Binder variants against Transcription activator effector binding

The target was Transcription activator effector binding, from Eubacteriales, possibly one domain of the protein.

Target sequence: MITLDNEISFKNLLSFRKTLTQAELQEEMKKIEEFLNKNNLKKNGPTITTTYSVNQAMIPTMDFEVLIPLEGNMPFSDTYKVKKEFKLVNALKVSHIGNPAGIQQTVMGVQKYIKENNLQPITSLYNVTINEVKSVEEMDKLHVDMYIGLNPNIV

Starting binder: DRRFMTPAMFYMTAGVLFTLWFRQGGKEGALNFLDLLLDVVEKDEEGIVTVEESKDFFYDKLEKLEAQ

Here is the predicted structure of the unmutated complex.
């Protein structure tokens, strides 16, 4: 069910954004795991991801960002940045509960809703992973909340 | 377990790319992308997902995309 007028806020986030192939994304996520473990940093909220754009070269790349709310202070890093706050207001929200194979259909439904209601997105779509599944057998239990910040001015 | 790159994350990101290639080049485009992806899965030393699991997932996804 799509809802409007949502807010979501997190503070003290590790931020990593890079244009990546799927293989590079997997490598970089492992490096983030290692960085957090090495520095004894704990998550203080759900993992947040977005893909800003996709480049359709022979090997596709995506301009991808991952945001991780942290408990405690992240040490200086040349690679990872700290965002003091991530906040969306006046956001469209939809929850996807189930196998990730259905996520694109959920996104298409959101895109249709936005068009039919003359809404104006002013942010990327952010995936907020509420329940991370750790095995293929549990994929039907995936819960991702998707948020898009909307322009509050409808003229 | 503090694993950050999970099977769900893998299928979410790869699924976006797979769908985009299907929209651009149909079944053939999607299958060409799948070939690239399975090479990534096969070479992944941590074995986040297996080649067989990925094939099952993306063939099912292709079937659903073709039905639209």
């Amino acid at each position: 069910m799509i809802t409007l007028d949502n807010e979501i806020s997190f503070k003290n986030l590790l931020s990593f954004r890079k244009t990546l192939t799927q293989a590079e994304l997997q490598e970089e996520m492992k490096k983030i795991e290692e960085f957090l473990n090495k520095n004894n940093l704990k998550k203080n909220g759900p993992t947040i991801t977005t893909t800003y754009s996709v480049n359709q070269a022979m090997i596709p790349t995506m301009d991808f960002e991952v945001l991780i709310p942290l408990e405690g202070n992240m040490p200086f890093s040349d690679t990872y940045k700290v965002k003091k706050e991530f906040k969306l207001v006046n956001a469209l929200k939809v929850s996807h509960i189930g196998n990730p194979a259905g996520i694109q259909q959920t996104v298409m439904g959101v895109q249709k809703y936005i068009k039919e209601n003359n809404l104006q997105p002013i942010t990327s779509l952010y995936n907020v992973t509420i329940n991370e599944v750790k095995s293929v057998e549990e994929m039907d239990k995936l819960h991702v909340d998707m948020y898009i910040g909307l322009n509050p001015n409808i003229v | 377990d503090r694993r950050f790159m999970t099977p769900a994350m893998f299928y979410m990101t790869a699924g976006v790319l797979f769908t985009l290639w299907f929209r651009q080049g149909g079944k053939e485009g999607a299958l060409n992308f799948l070939d690239l992806l399975l090479d990534v899965v096969e070479k992944d030393e941590e074995g986040i997902v297996t080649v067989e699991e990925s094939k099952d997932f993306f063939y099912d996804k292709l079937e659903k995309l073709e039905a639209q």

Every structure and outcome here reflects a computed picture of the interface, and none was measured at the bench.

R3F, in the binder's opening loop, was predicted to weaken binding. R3 had rested against target E33, and the variant could not be placed reliably. Losing a positive charge beside that glutamate may have been the cost. The starting design remained the current lead.

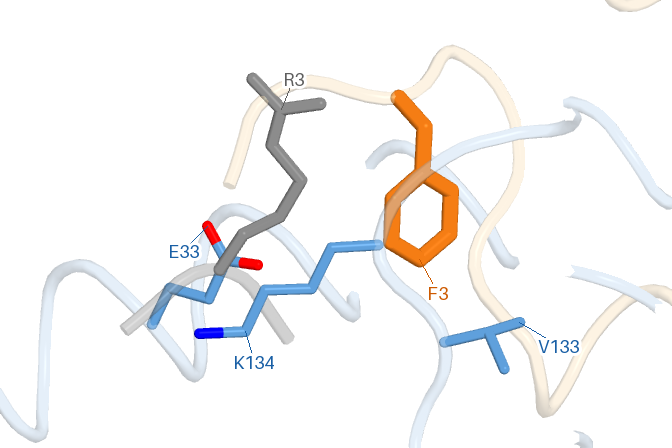
R3F overlaid on the earlier pose near target E33, V133 and K134, with the old side chain gray, the new one orange and target residues blue. These views use one predicted model apiece and draw its polar contacts as dashes; the discussion ignores those that don't recur across predictions.

F4L, in the same loop, raised computed binding sharply. The phenylalanine had touched target M29, I32, E33, K43 and I68; leucine kept I32, E33 and I68, along with the backbone hydrogen bond to E33. Binder D1 gained a salt bridge to target K134, and binder R2 reached target L36, suggesting that the smaller side chain let the loop settle better. This became the current lead.

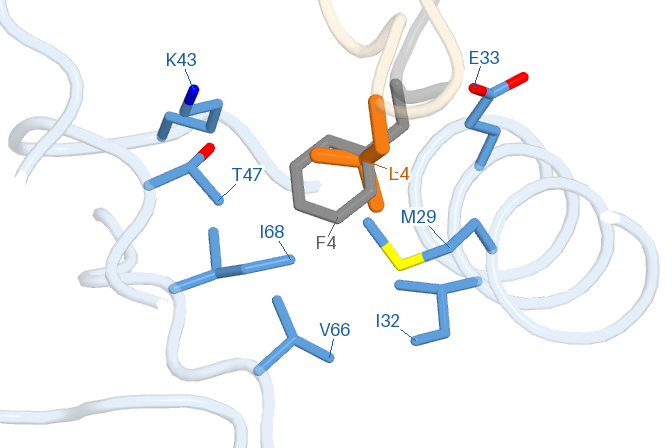
F4L among target M29, I32, E33, K43 and I68.

T6K+F57Y, in the opening loop and helix 3, was predicted to impair binding severely. T6 had only grazed target E132, V133 and K134, while F57 had lain against target A101. No dependable pose emerged, and neither swap could be blamed individually.

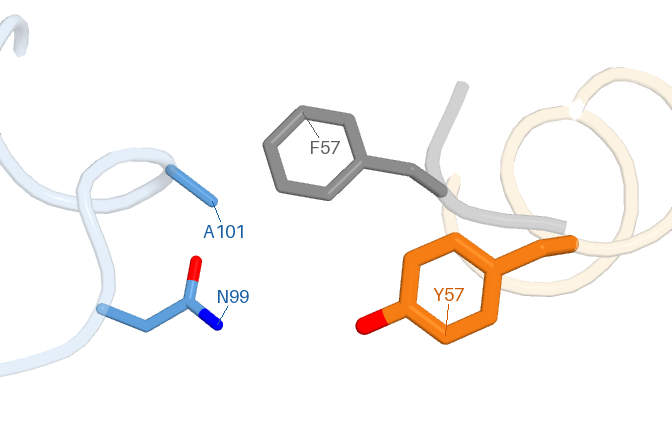
F57Y overlaid on the earlier pose beside target N99 and A101.

With K64R, in helix 3, computed binding went up. The lysine had made no lasting contact, whereas arginine lay against target A101, perhaps helped by its longer reach and flat tip. Binder Q68 also met target M108, although binder R2 lost some contacts. The swap joined F4L in the current lead.

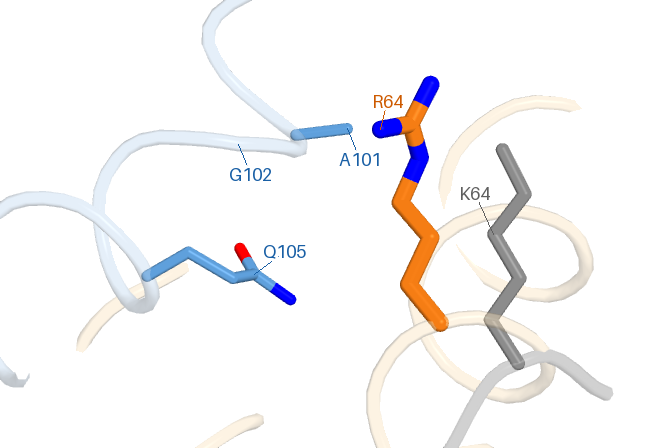
K64R near target A101, G102 and Q105.

P7M+V40T, in helices 1 and 2, was predicted to weaken binding greatly. Position 7 kept target S135 but traded K134 for M139, and T40 touched target A23 as valine had. Binder R2 lost hold of target L36 and N37. Removing a rigid proline may have unsettled the adjoining loop, but the swaps were not separated.

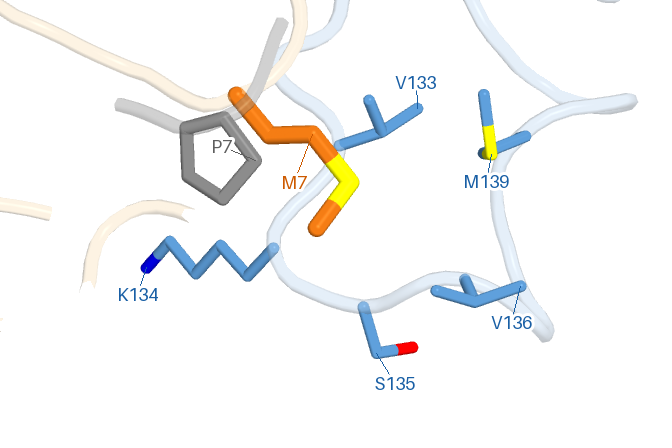
P7M beside target K134, S135 and M139.

L20Q, in helix 1, sent computed binding far down. Leucine had covered target V54, and the glutamine variant had no trustworthy placement. A long polar side chain may have suited that hydrophobic spot poorly.

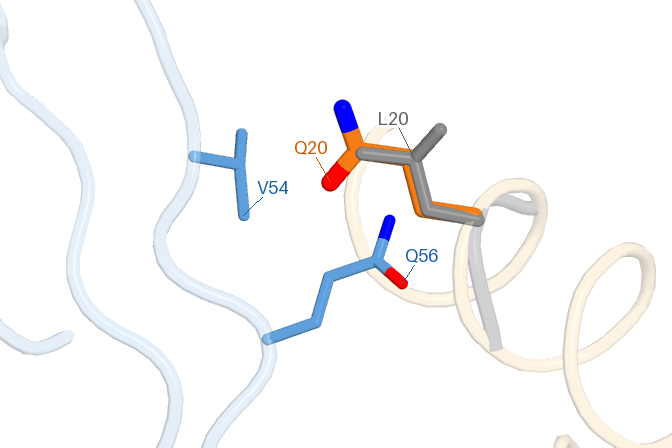
L20Q overlaid on the earlier pose near target V54 and Q56.

The opening-loop swap M5F was predicted to impair binding badly. The ring kept methionine's contacts with target Q26 and M29 and exchanged K30 for L25. Elsewhere, binder R2, M9 and A14 lost their packing against target L36, T49 and Q22, respectively. The rigid ring probably displaced neighbors that flexible methionine had accommodated.

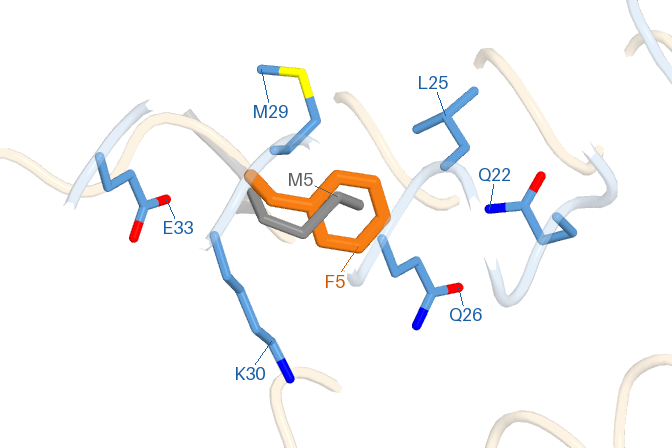
M5F among target L25, Q26, M29, K30 and E33.

For F57M+K61R, both in helix 3, computed binding fell steeply. M57 retained target P100 and A101 and added N99, while R61 hydrogen-bonded to the backbone of P100, which lysine had only brushed. However, the binder shifted, and its R2 and M9 lost contacts. That movement may have outweighed the local gains.

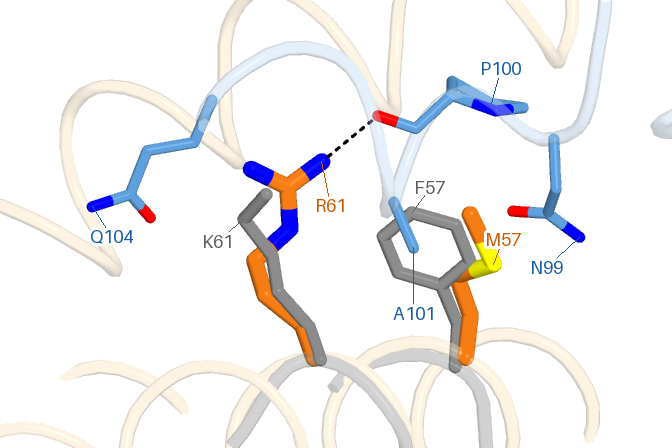
F57M+K61R beside target N99, P100, A101 and Q104.

V49R, in the loop before helix 3, was predicted to weaken binding substantially. Both side chains merely skimmed target V136, and binder E46 lost its packing against target K30. These small changes did not explain so large a drop.

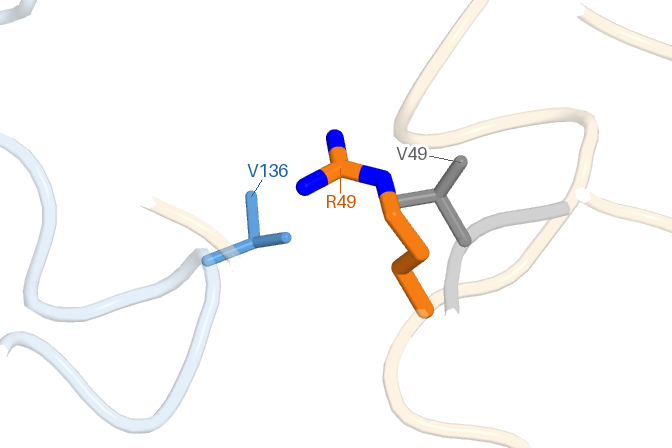
V49R near target V136.

T13I, in helix 1, brought a large fall in computed binding. Isoleucine kept target L25 and F64 and added M62, but it had no hydroxyl to continue threonine's hydrogen bond to target Q22. The backbone bond from binder A14 to Q22 also disappeared. Extra hydrophobic contact apparently could not replace these polar links.

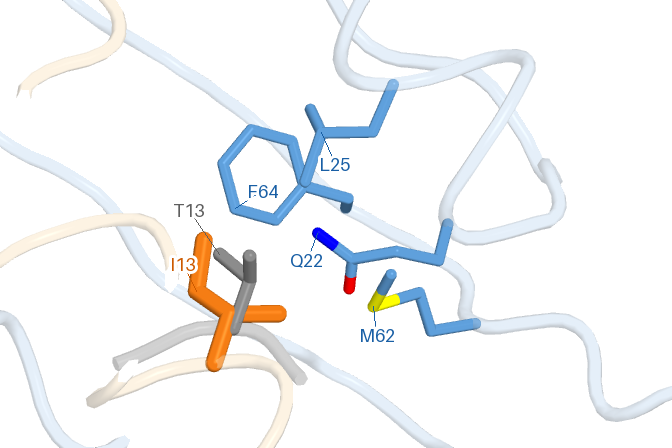
T13I among target Q22, L25, M62 and F64.

T13M, at the same site, was predicted to impair binding heavily. Methionine also touched target L25, M62 and F64 without bonding to Q22, and binder R2 lost target L36 and N37. A branched and a flexible replacement had now fared alike, pointing to the small, hydroxyl-bearing threonine as the better fit.

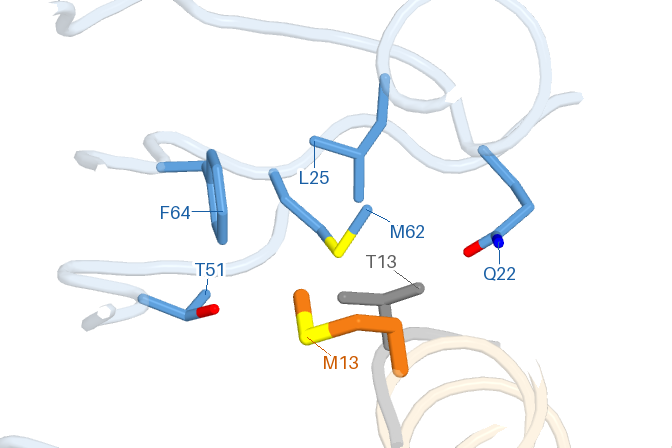
T13M among target Q22, L25, T51, M62 and F64.

With V40Y, in helix 2, computed binding dropped sharply. Tyrosine preserved valine's contact with target A23 and added packing and a hydrogen bond to target Q26. The contacts showed only gains and left the result unexplained.

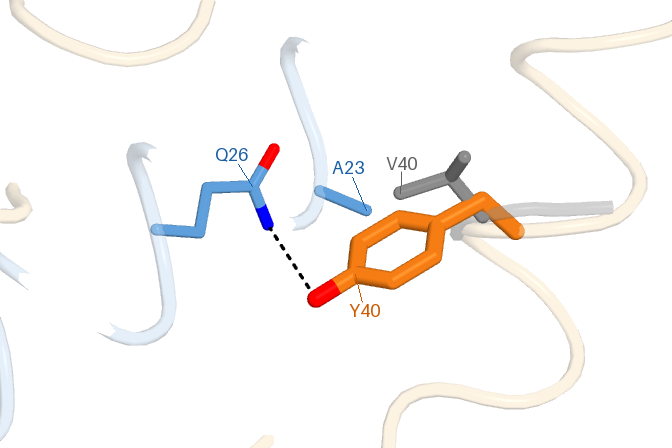
V40Y beside target A23 and Q26.

M9G, in helix 1, was predicted to weaken binding greatly. Methionine had spanned target M29 and T49, while glycine held no consistent contact. The swap probably left a gap and may also have loosened the helix. The current lead still carried only F4L+K64R.

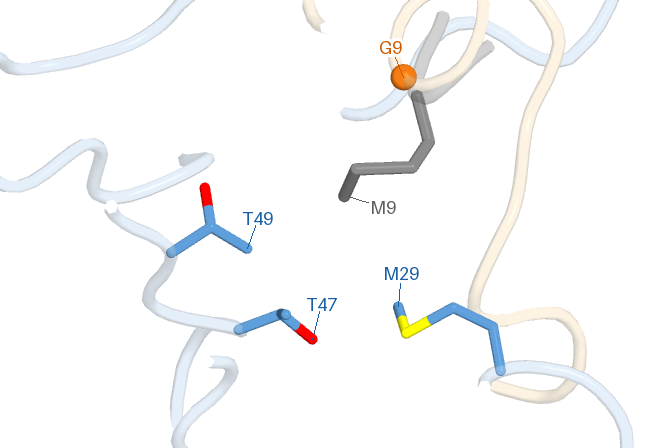
M9G near target M29, T47 and T49.

R2N+L20N, in the opening loop and helix 1, was predicted to strengthen binding. N2 gave up arginine's hydrogen bond to target N40 but kept those to N37 and the L41 backbone, and still touched L36. N20 stayed against target V54, while binder A8 and V16 gained target V133 and T51, respectively. Asparagine, being shorter, may have fitted position 20 better than glutamine, though neither swap could be credited alone. Both entered the current lead.

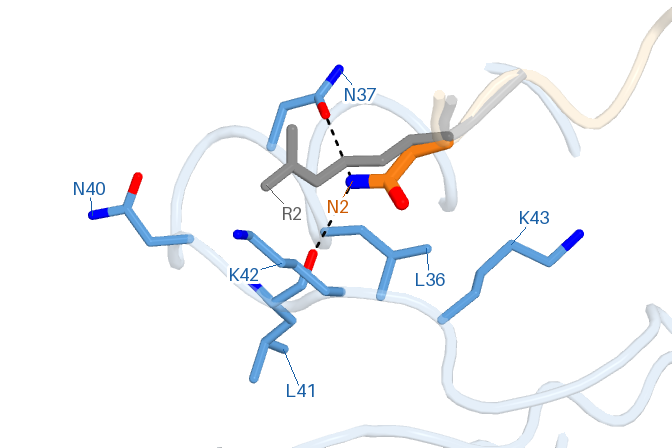
R2N beside target L36, N37, N40 and L41.

L36I, in binder helix 2, left computed binding essentially unchanged. Leucine had lightly brushed target M58 and P60, and isoleucine brushed only M58. A conservative swap at the rim plausibly mattered little, and it was not kept.

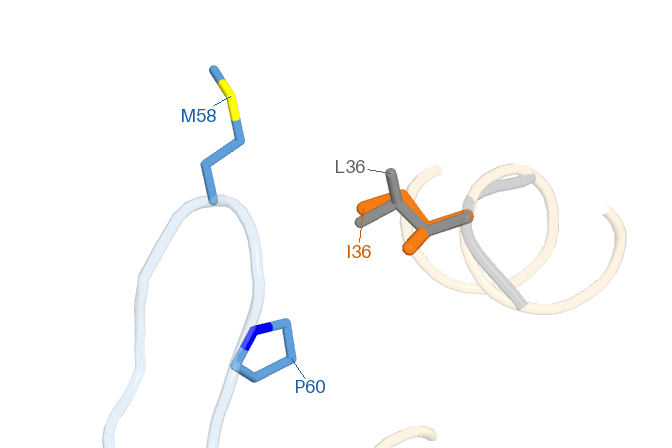
L36I near target M58 and P60.

W21A, in helix 1, was predicted to improve binding. Tryptophan had leaned on target Q56 and P60, whereas alanine scarcely reached Q56. Binder L37 gained contact with target Q22, and binder F57 with target M139, so removing the bulky ring may have let the other helices seat better. This variant became the current lead.

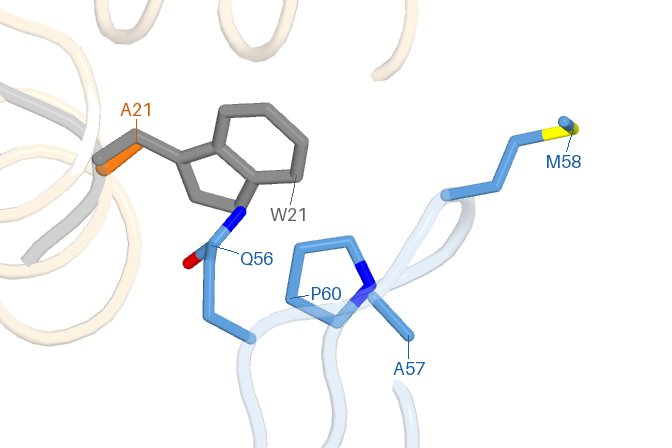
W21A beside target Q56, A57, M58 and P60.

V40F+L65Q, in helices 2 and 3, made no appreciable difference to predicted binding. F40 kept target A23 and added Q26, and Q65 touched target Q104 as leucine had. Binder D44 traded its salt bridge with target K30 for a hydrogen bond to Q26, so gains and losses may have balanced. Ring size alone thus seemed unlikely to explain the V40Y result. The pair was not carried forward.

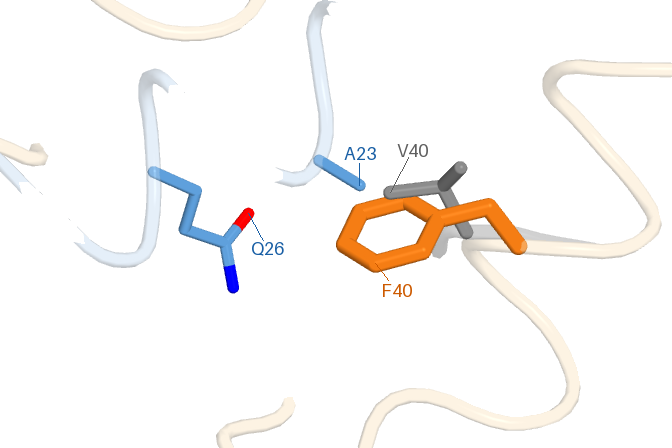
V40F beside target A23 and Q26.

With M9L+K61L, in helices 1 and 3, computed binding held about level. L9 kept target M29 but lost T49, and position 61 remained only loosely in touch with target A101 and Q104. Leucine appeared to supply hydrophobic bulk that glycine had lacked, although it was not tried alone. The current lead stayed as it was.

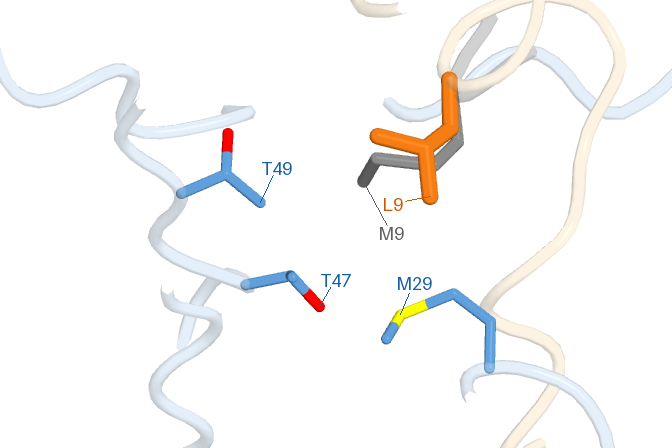
M9L near target M29, T47 and T49.

The best design overall carried R2N+F4L+L20N+W21A+K64R. It was predicted to bind far better than the start, with a confidently modelled interface.

Final binder: DNRLMTPAMFYMTAGVLFTNAFRQGGKEGALNFLDLLLDVVEKDEEGIVTVEESKDFFYDKLERLEAQ

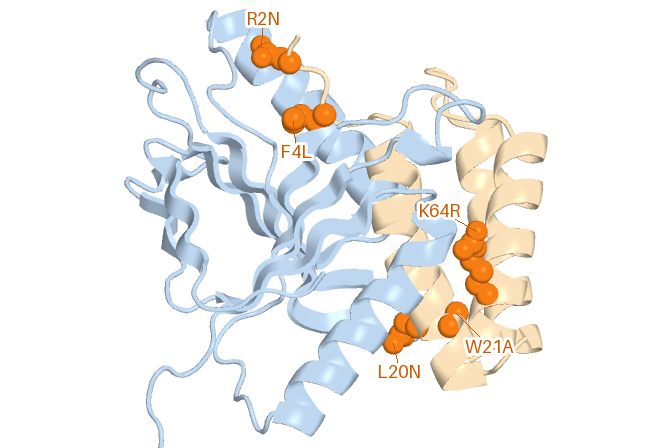
The whole final complex, with the target pale blue, the binder pale orange and side chains that differ from the start as orange spheres.

In the binder's opening loop, the predictions favored aliphatic side chains over aromatic rings: leucine at position 4 against target M29, I32 and I68, and methionine at 5 against target Q26 and M29, both with backbone hydrogen bonds to target E33. Position 2 suited a polar side chain able to bond with target N37 and the L41 backbone, and arginine was preferred to phenylalanine at 3.

Along helix 1, they favored a medium-sized hydrophobic residue at 9 against target M29, and threonine at 13, which bonded to target Q22 while touching L25 and F64. Asparagine at 20, introduced together with N2, met target V54 and hydrogen-bonded to Q56 in the final model, and alanine was preferred to tryptophan at 21. In helix 3, the favored arrangement placed binder F57 and R64 against the target's P100 to G102 stretch.

The predictions argued against aromatic rings at binder positions 3 to 5, glycine at 9, larger hydrophobic residues at 13, glutamine at 20, tyrosine at 40 and arginine at 49. Replacing binder P7 or F57 was also disfavored, though only in paired swaps. Added local contacts were an unreliable guide, and often came at the expense of contacts elsewhere on the target.